# Mutating a minibinder against a Latilactobacillus DUF2922 protein

The target is a DUF2922 domain-containing protein from Latilactobacillus.

Target sequence: MVKLFFNDGSKIALQQNDTLSAFGSTNGSRHKLTIKDCAAADIVAKISHFVKDTPAFILENSPSETYHSSNLIMITTR

Starting minibinder sequence: MNKEEALKLARKFFSEEDGIKVYLYKNGIIIDKKDEGAVYLFIEDDEFKMQGYINGPYIKAVNAPATEDMAEKIFRNLKEEIQ

Co-folded model of the target and the binder:
Amino acid sequence: MVKLFFNDGSKIALQQNDTLSAFGSTNGSRHKLTIKDCAAADIVAKISHFVKDTPAFILENSPSETYHSSNLIMITTR
Amino acid sequence: MNKEEALKLARKFFSEEDGIKVYLYKNGIIIDKKDEGAVYLFIEDDEFKMQGYINGPYIKAVNAPATEDMAEKIFRNLKEEIQ
Repeated sequence: MVKLFFNDGSKIALQQNDTLSAFGSTNGSRHKLTIKDCAAADIVAKISHFVKDTPAFILENSPSETYHSSNLIMITTR
Repeated sequence: MNKEEALKLARKFFSEEDGIKVYLYKNGIIIDKKDEGAVYLFIEDDEFKMQGYINGPYIKAVNAPATEDMAEKIFRNLKEEIQ
């Protein structure tokens, strides 16, 4: 399980096979990152890289909320 | 902010009564939960960096300017996570 902590106090928990998908638009990119079994350090690095390249994203299983990558302040894994 | 200021602030969130020691180390502070692990929070290029484990999970800081407001958010979130 991975948790993302945002500057406004909001948090999201990601489970195995959850997918982050780039939102919008300015570059037309359709980057996705699926949470899979891998070493905890690897998944943290992948998320850090994804948010660096992706200004905003959604959870595919719950796409009603848009998350802004610059507001992400902490990542934890279990 | 500097590591001495970060230490003073961290001691408002973490105490030895909770089994947690906080002390200066290199460019930052260690938040030490004894046999359960420790987190090293340090300052590089006016940003917080954070590495380590408590209770097994990796913990990392992201987009974290080295300010008092950010430190409070990090410590509040970290306290909830390590309980």

All structures and binding outcomes here are computed predictions, not measurements.

## Step 1: K60H and M70D

If K60H and M70D are made, binding is predicted to be poorer. The binder's His60 keeps the lysine's contact with target Val44 and its backbone hydrogen bond to target Ile75. On the binder's second helix, however, Met70 rests against target Ile73, and the short, charged aspartate loses that contact. This may be the cost, though the mutations are not tested separately. The starting sequence remains the working design.

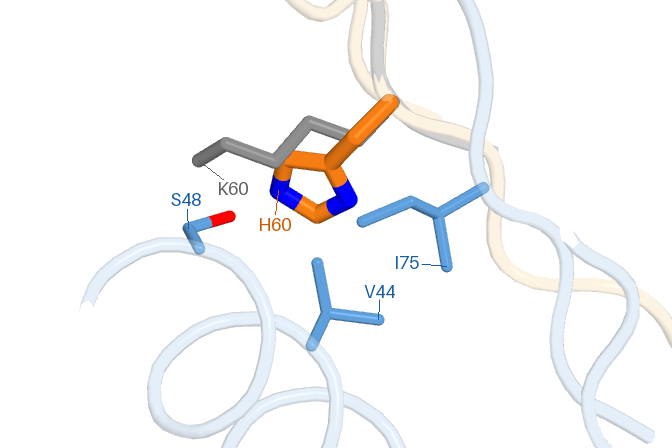
K60H near target Val44, Ser48 and Ile75, with the old side chain gray, the new one orange and target residues blue. Only one of the repeated predictions is pictured each time, with dashes for its possible hydrogen bonds; only those that persist from model to model count as bonds in the text.

## Step 2: N55E and V62A

For the binder carrying N55E and V62A, predicted association is disfavored relative to the working design. Its Val62 nestles among target Leu72, Ile73 and Ile75, whereas alanine keeps only the backbone hydrogen bond to Ile73. In another binder loop, Glu55 loses the asparagine's backbone hydrogen bond to target Arg78. Either loss could matter, and both mutations are dropped.

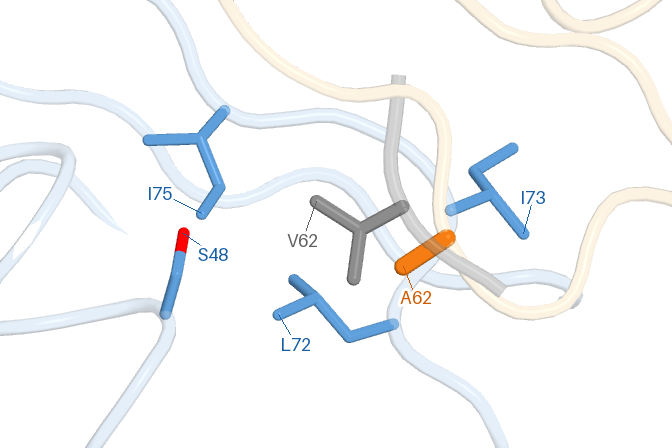
V62A beside target Leu72, Ile73 and Ile75.

## Step 3: M70R and K73E

After M70R and K73E, the predicted affinity is far lower. The binder's Arg70 still reaches target Ile73, as methionine does. Its Lys73 hydrogen-bonds to both the backbone and side chain of target Asn7, while glutamate merely lies against that residue. A carboxylate cannot donate hydrogen bonds, which plausibly contributes to the drop. Neither mutation is kept.

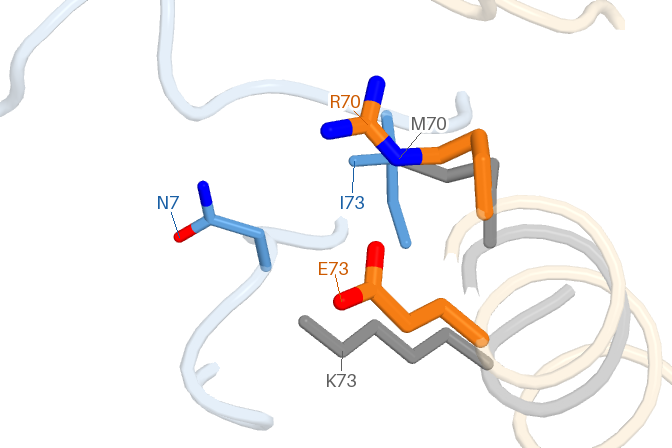
K73E and M70R with target Asn7 and Ile73.

## Step 4: K73D and N77M

After K73D and N77M, the binder is expected to bind more loosely. Its Asp73 loses hold of target Asn7 and only grazes target Ile73. Its Met77 keeps the asparagine's contacts with target Phe5 and Met74 and adds Ile73. The extra hydrophobic contact apparently cannot repay the lost hydrogen bonds, and the pair is discarded.

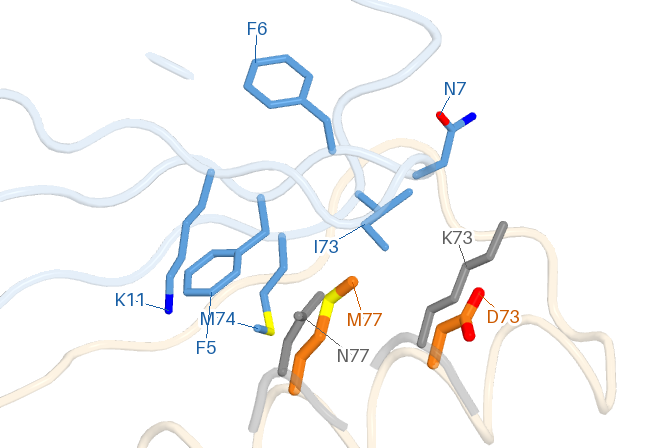
N77M and K73D near target Phe5, Asn7, Ile73 and Met74.

## Step 5: A61S and I74L

Compared with the working design, the binder carrying A61S and I74L shows a predicted gain in affinity. Its Ile74 only brushes target Met74, but leucine, which branches farther from the backbone, settles against target Ile73. Binder Ser61, like the alanine, hardly meets the target. Better hydrophobic fit at position 74 is therefore the likelier explanation, though unproven. Both mutations enter the working design.

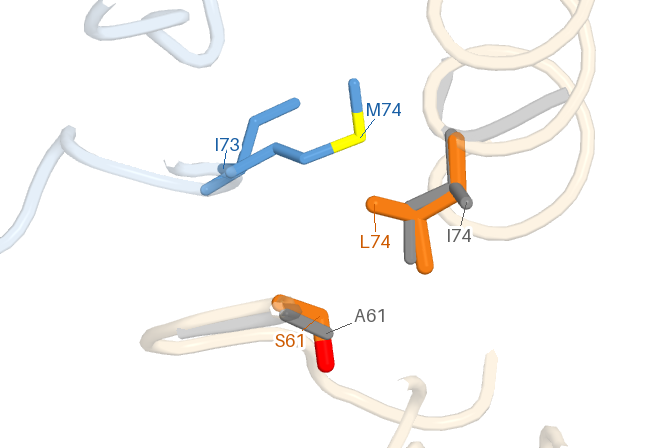
I74L and A61S with target Ile73 and Met74.

## Step 6: Y58Q and E81S

If Y58Q and E81S are made, binding is expected to be poorer. The binder's Gln58 keeps the backbone pairing with target Thr77, while its contacts shift from target Ala41 and Val44 to Ala40 and Ala41. Binder Glu81 forms salt bridges with target Lys3 and Arg78 and a hydrogen bond to Thr76. Short, neutral serine loses all of these, probably the larger cost. The working design stands.

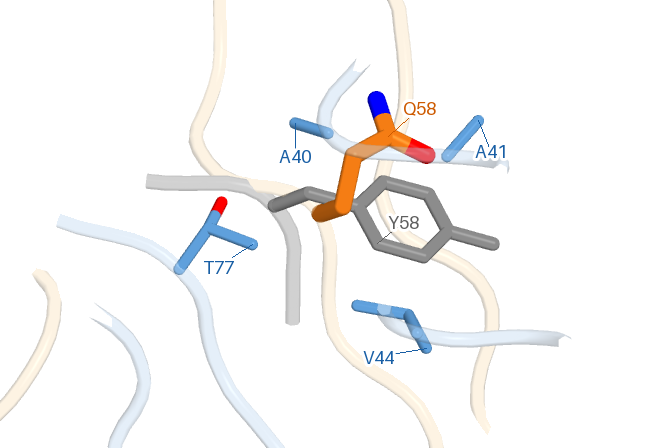
Y58Q near target Ala40, Ala41, Val44 and Thr77.

## Step 7: Y53E and K60A

With Y53E and K60A, modelled association is favored over the working design. The binder's Tyr53 only skims target Ala41, and glutamate makes no lasting contact. Its Ala60 gives up the lysine's contact with target Val44 but stays paired with the backbone of target Ile75. Nearby, binder Tyr58 gains contact with target Ala40. These small changes do not clearly explain the improvement. Both mutations are carried forward.

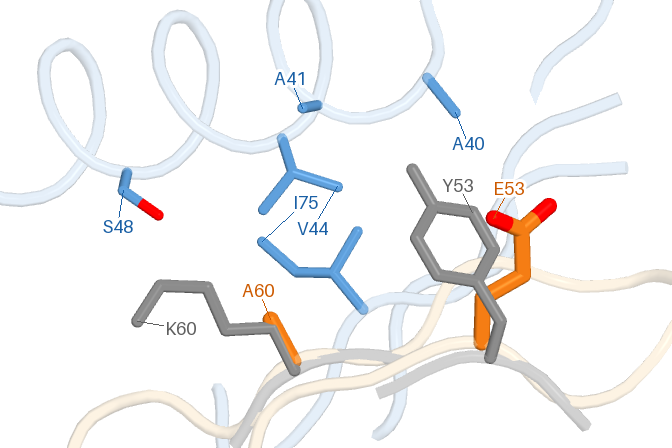
K60A and Y53E near target Ala40, Ala41, Val44 and Ile75.

## Step 8: I59M and N77W

After I59M and N77W, the computed affinity is lower. The binder's Ile59 spans target Met74 and Thr76, while methionine touches only Thr76. Binder Trp77 adds contact with target Ile73, but binder Leu74 loses its own, suggesting competition for the same surface. Binder Glu81 also loses its hydrogen bond to target Thr76. Despite new contacts from binder Val62 and Asn63, the pair is set aside.

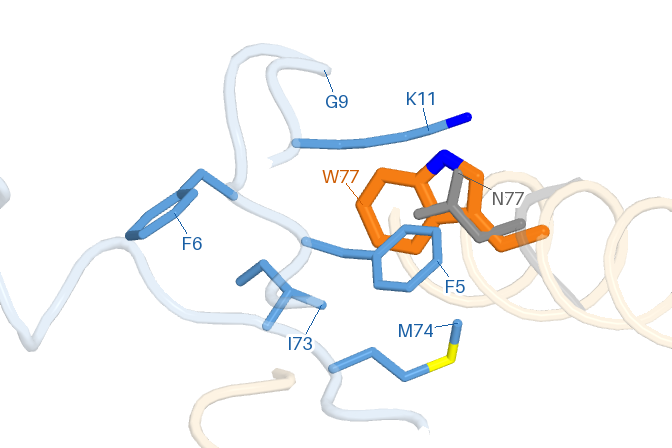
N77W near target Phe5, Lys11, Ile73 and Met74.

## Step 9: P57Q and S61L

Compared with the working design, the binder carrying P57Q and S61L shows essentially no change in predicted affinity. Its Gln57 lies against target Arg78, as proline does. Binder Leu61 gains contact with target Met74, but binder Met50 and Leu74 lose theirs, so gains and losses may cancel. Neither mutation is adopted.

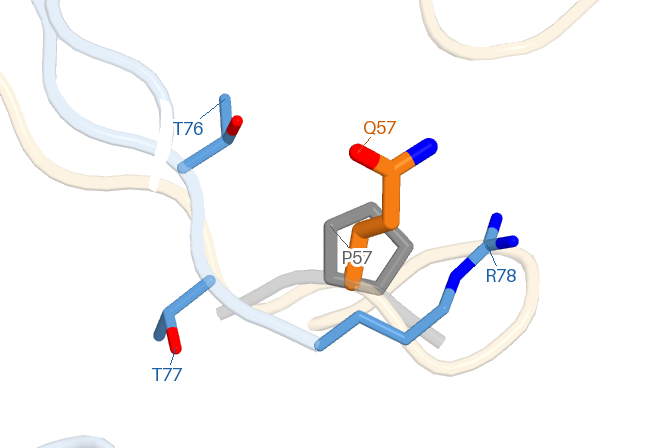
P57Q beside target Thr76, Thr77 and Arg78.

## Step 10: E81Q

If E81Q is made, binding is predicted to be poorer. The binder's Gln81 still touches target Phe5 and Thr76, but loses the salt bridges to target Lys3 and Arg78 and the hydrogen bonds to Thr76 and Arg78. Glutamine is nearly the same size as glutamate, so this lone mutation points to the value of negative charge here. Glu81 stays.

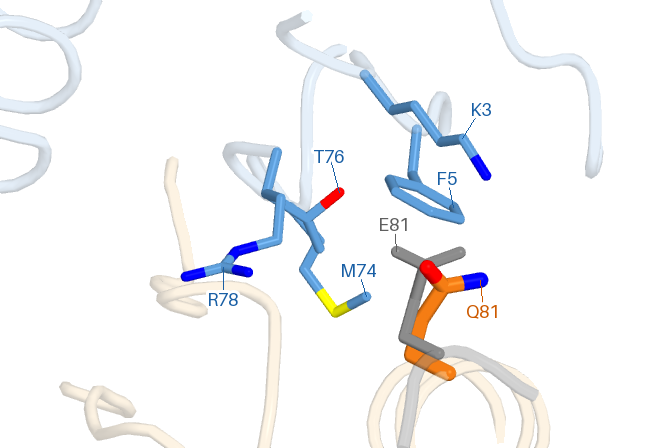
E81Q among target Lys3, Phe5, Thr76 and Arg78.

## Step 11: I59W and A60Y

For the binder carrying I59W and A60Y, computed association is less favorable than for the working design. Its Trp59 keeps the isoleucine's contacts with target Met74 and Thr76, and its Tyr60 newly reaches target Val44. Meanwhile, binder Tyr58 loses target Ala41 and Val44, and binder Asn63 loses target Ser70. The bulky rings may be displacing established contacts. Both are dropped.

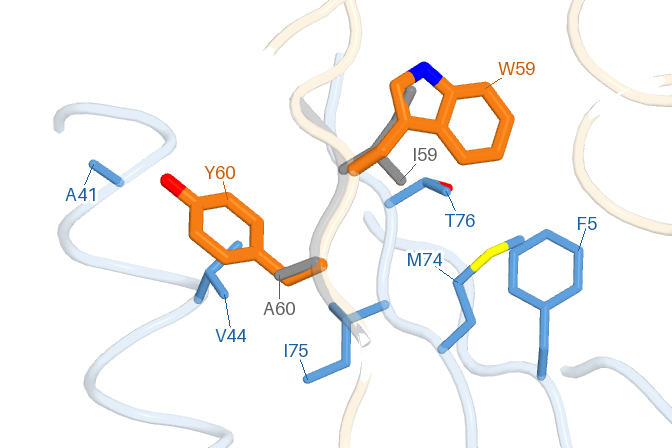
A60Y and I59W near target Val44, Met74, Ile75 and Thr76.

## Step 12: S61V and N63V

After S61V and N63V, the predicted affinity is far lower. Binder position 61 stays marginal to the interface. Binder Asn63, however, hydrogen-bonds to the backbone of target Ser69 and Leu72, which a valine side chain cannot do. The backbone bond between binder Val62 and target Ile73 disappears too, suggesting that the asparagine helps secure this end of the pairing. Neither valine is kept.

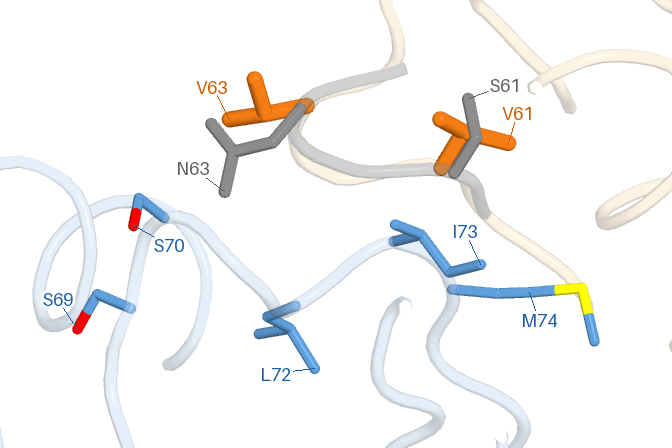
N63V and S61V near target Ser69, Ser70, Leu72 and Ile73.

## Step 13: I59V and V62W

After I59V and V62W, the binder is expected to bind much more loosely. Its Val59 still touches target Met74 and Thr76. Its Trp62 keeps the valine's contacts with target Leu72 and Ile75 and extends to Ser48, Val51 and Ile73, while binder Leu74 loses target Ile73. The contacts alone do not explain so large a drop, although the ring may strain the fit. The working design is unchanged.

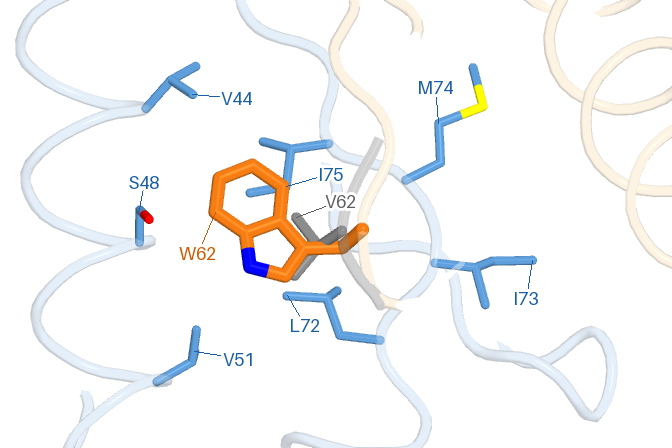
V62W among target Ser48, Val51, Leu72, Ile73 and Ile75.

## Step 14: N77K and E81Y

Compared with the working design, the binder carrying N77K and E81Y shows a large predicted loss of affinity. Its Tyr81 retains a hydrogen bond to target Thr76 but cannot form the salt bridges to Lys3 and Arg78. Its Lys77 still touches target Phe5 and Met74, while binder Glu80 loses its salt bridge to target Lys11. Removing an acid and adding a base probably suits this positively charged patch poorly. Both mutations are discarded.

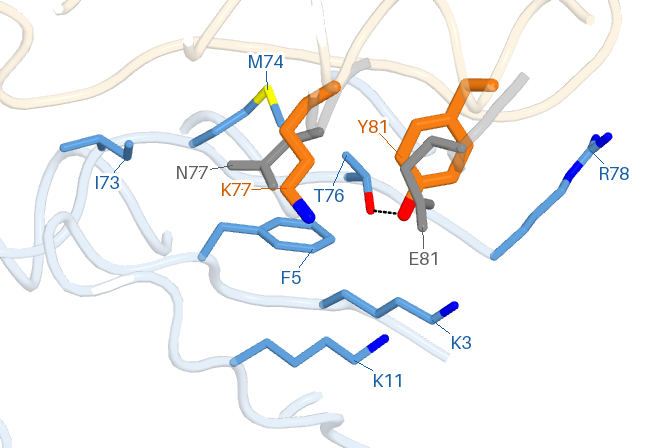
E81Y and N77K near target Lys3, Phe5, Lys11, Thr76 and Arg78.

## Step 15: P57M

If P57M is made, binding is predicted to be better. The binder's Pro57 rests on target Arg78, and the longer, flexible methionine reaches target Thr76 as well. Binder Glu81 gives up its contacts with Thr76 and its backbone hydrogen bond to Arg78, but the wider nonpolar contact seems to outweigh this. Met57 joins the working design.

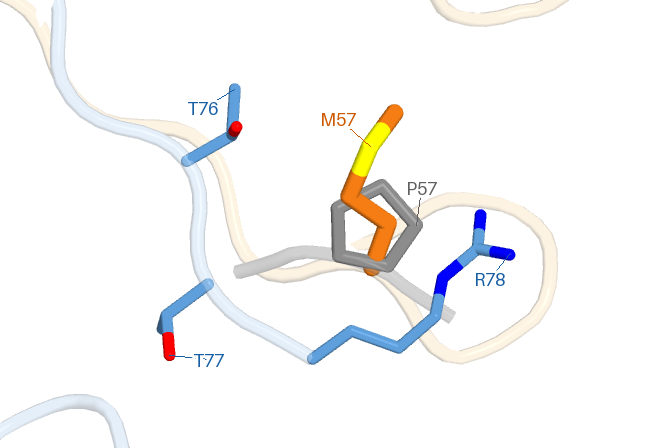
P57M beside target Thr76, Thr77 and Arg78.

## Step 16: G56D

For the binder carrying G56D, predicted association is on par with the working design. Glycine and aspartate at this loop position both only graze target Thr77 and Arg78, and the added charge forms no salt bridge. Gly56 stays.

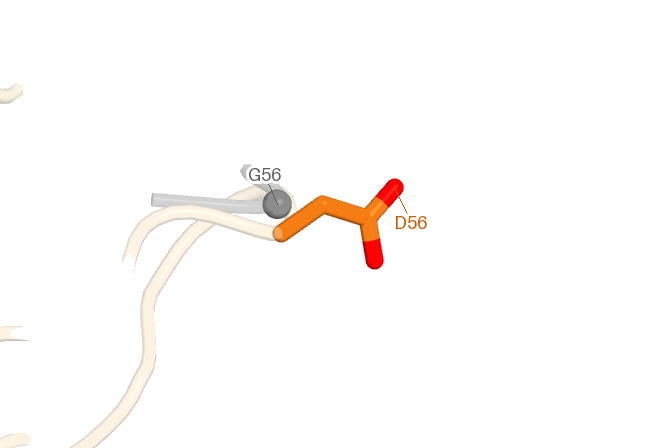
G56D, with no target residue close enough to be drawn.

## Step 17: N55D

After N55D, the computed affinity is about the same. The binder's Asn55 by now makes only glancing contact with target Arg78, and aspartate does likewise. Placing an acid loosely near an arginine appears insufficient, and the mutation is not kept.

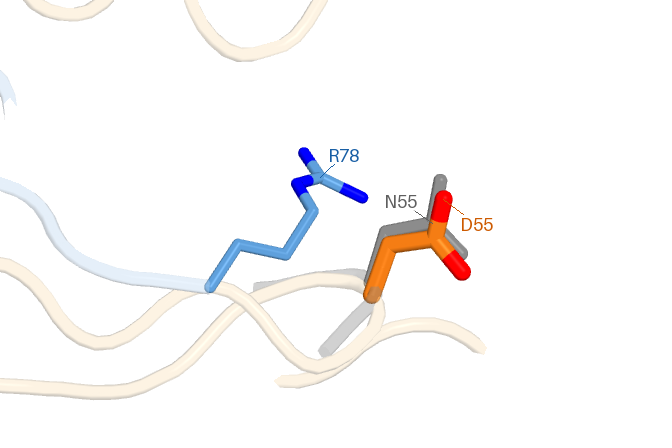
N55D near target Arg78.

## The resulting design

The best design carries Y53E, P57M, K60A, A61S and I74L. It is predicted to bind far better than the start, and its interface is modelled with confidence.

Final sequence: MNKEEALKLARKFFSEEDGIKVYLYKNGIIIDKKDEGAVYLFIEDDEFKMQGEINGMYIASVNAPATEDMAEKLFRNLKEEIQ

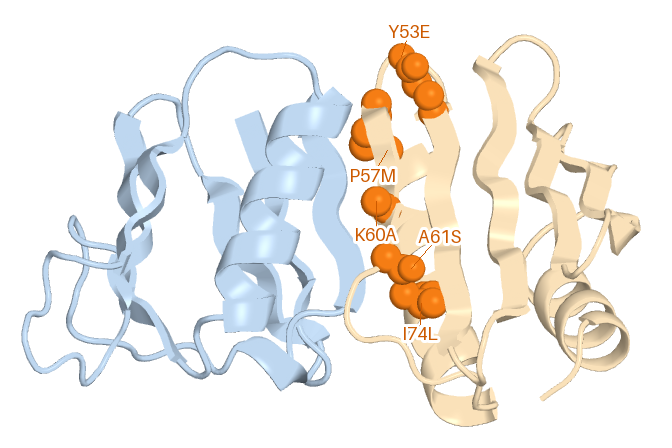
The final complex, with the target pale blue, the binder pale orange and side chains that differ from the start as orange spheres.

## What this target wants from a binder

The predictions favor a binder that pairs along the target's strand, with backbone hydrogen bonds from binder positions 58, 60 and 62 to target Thr77, Ile75 and Ile73. Along this stretch of the binder, they favor Met57, aromatic Tyr58, small Ala60 and the moderately sized hydrophobes Ile59 and Val62, followed by polar Asn63 to bond to the target's backbone.

On the binder's second helix, they favor hydrophobic Met70 and Leu74 against target Ile73, a hydrogen-bond donor such as Lys73 for target Asn7, and compact Asn77 beside target Phe5 and Met74. Binder position 81 is best left acidic: in the final design it bridges target Lys3 and Lys11.

The predictions disfavor acids at binder positions 70 and 73, large rings at 59, 60, 62 and 77, and loss of Asn63 or of the charge at 81. Only the preferences at 57 and 81 rest on single mutations; the others are inferred from pairs and are less certain.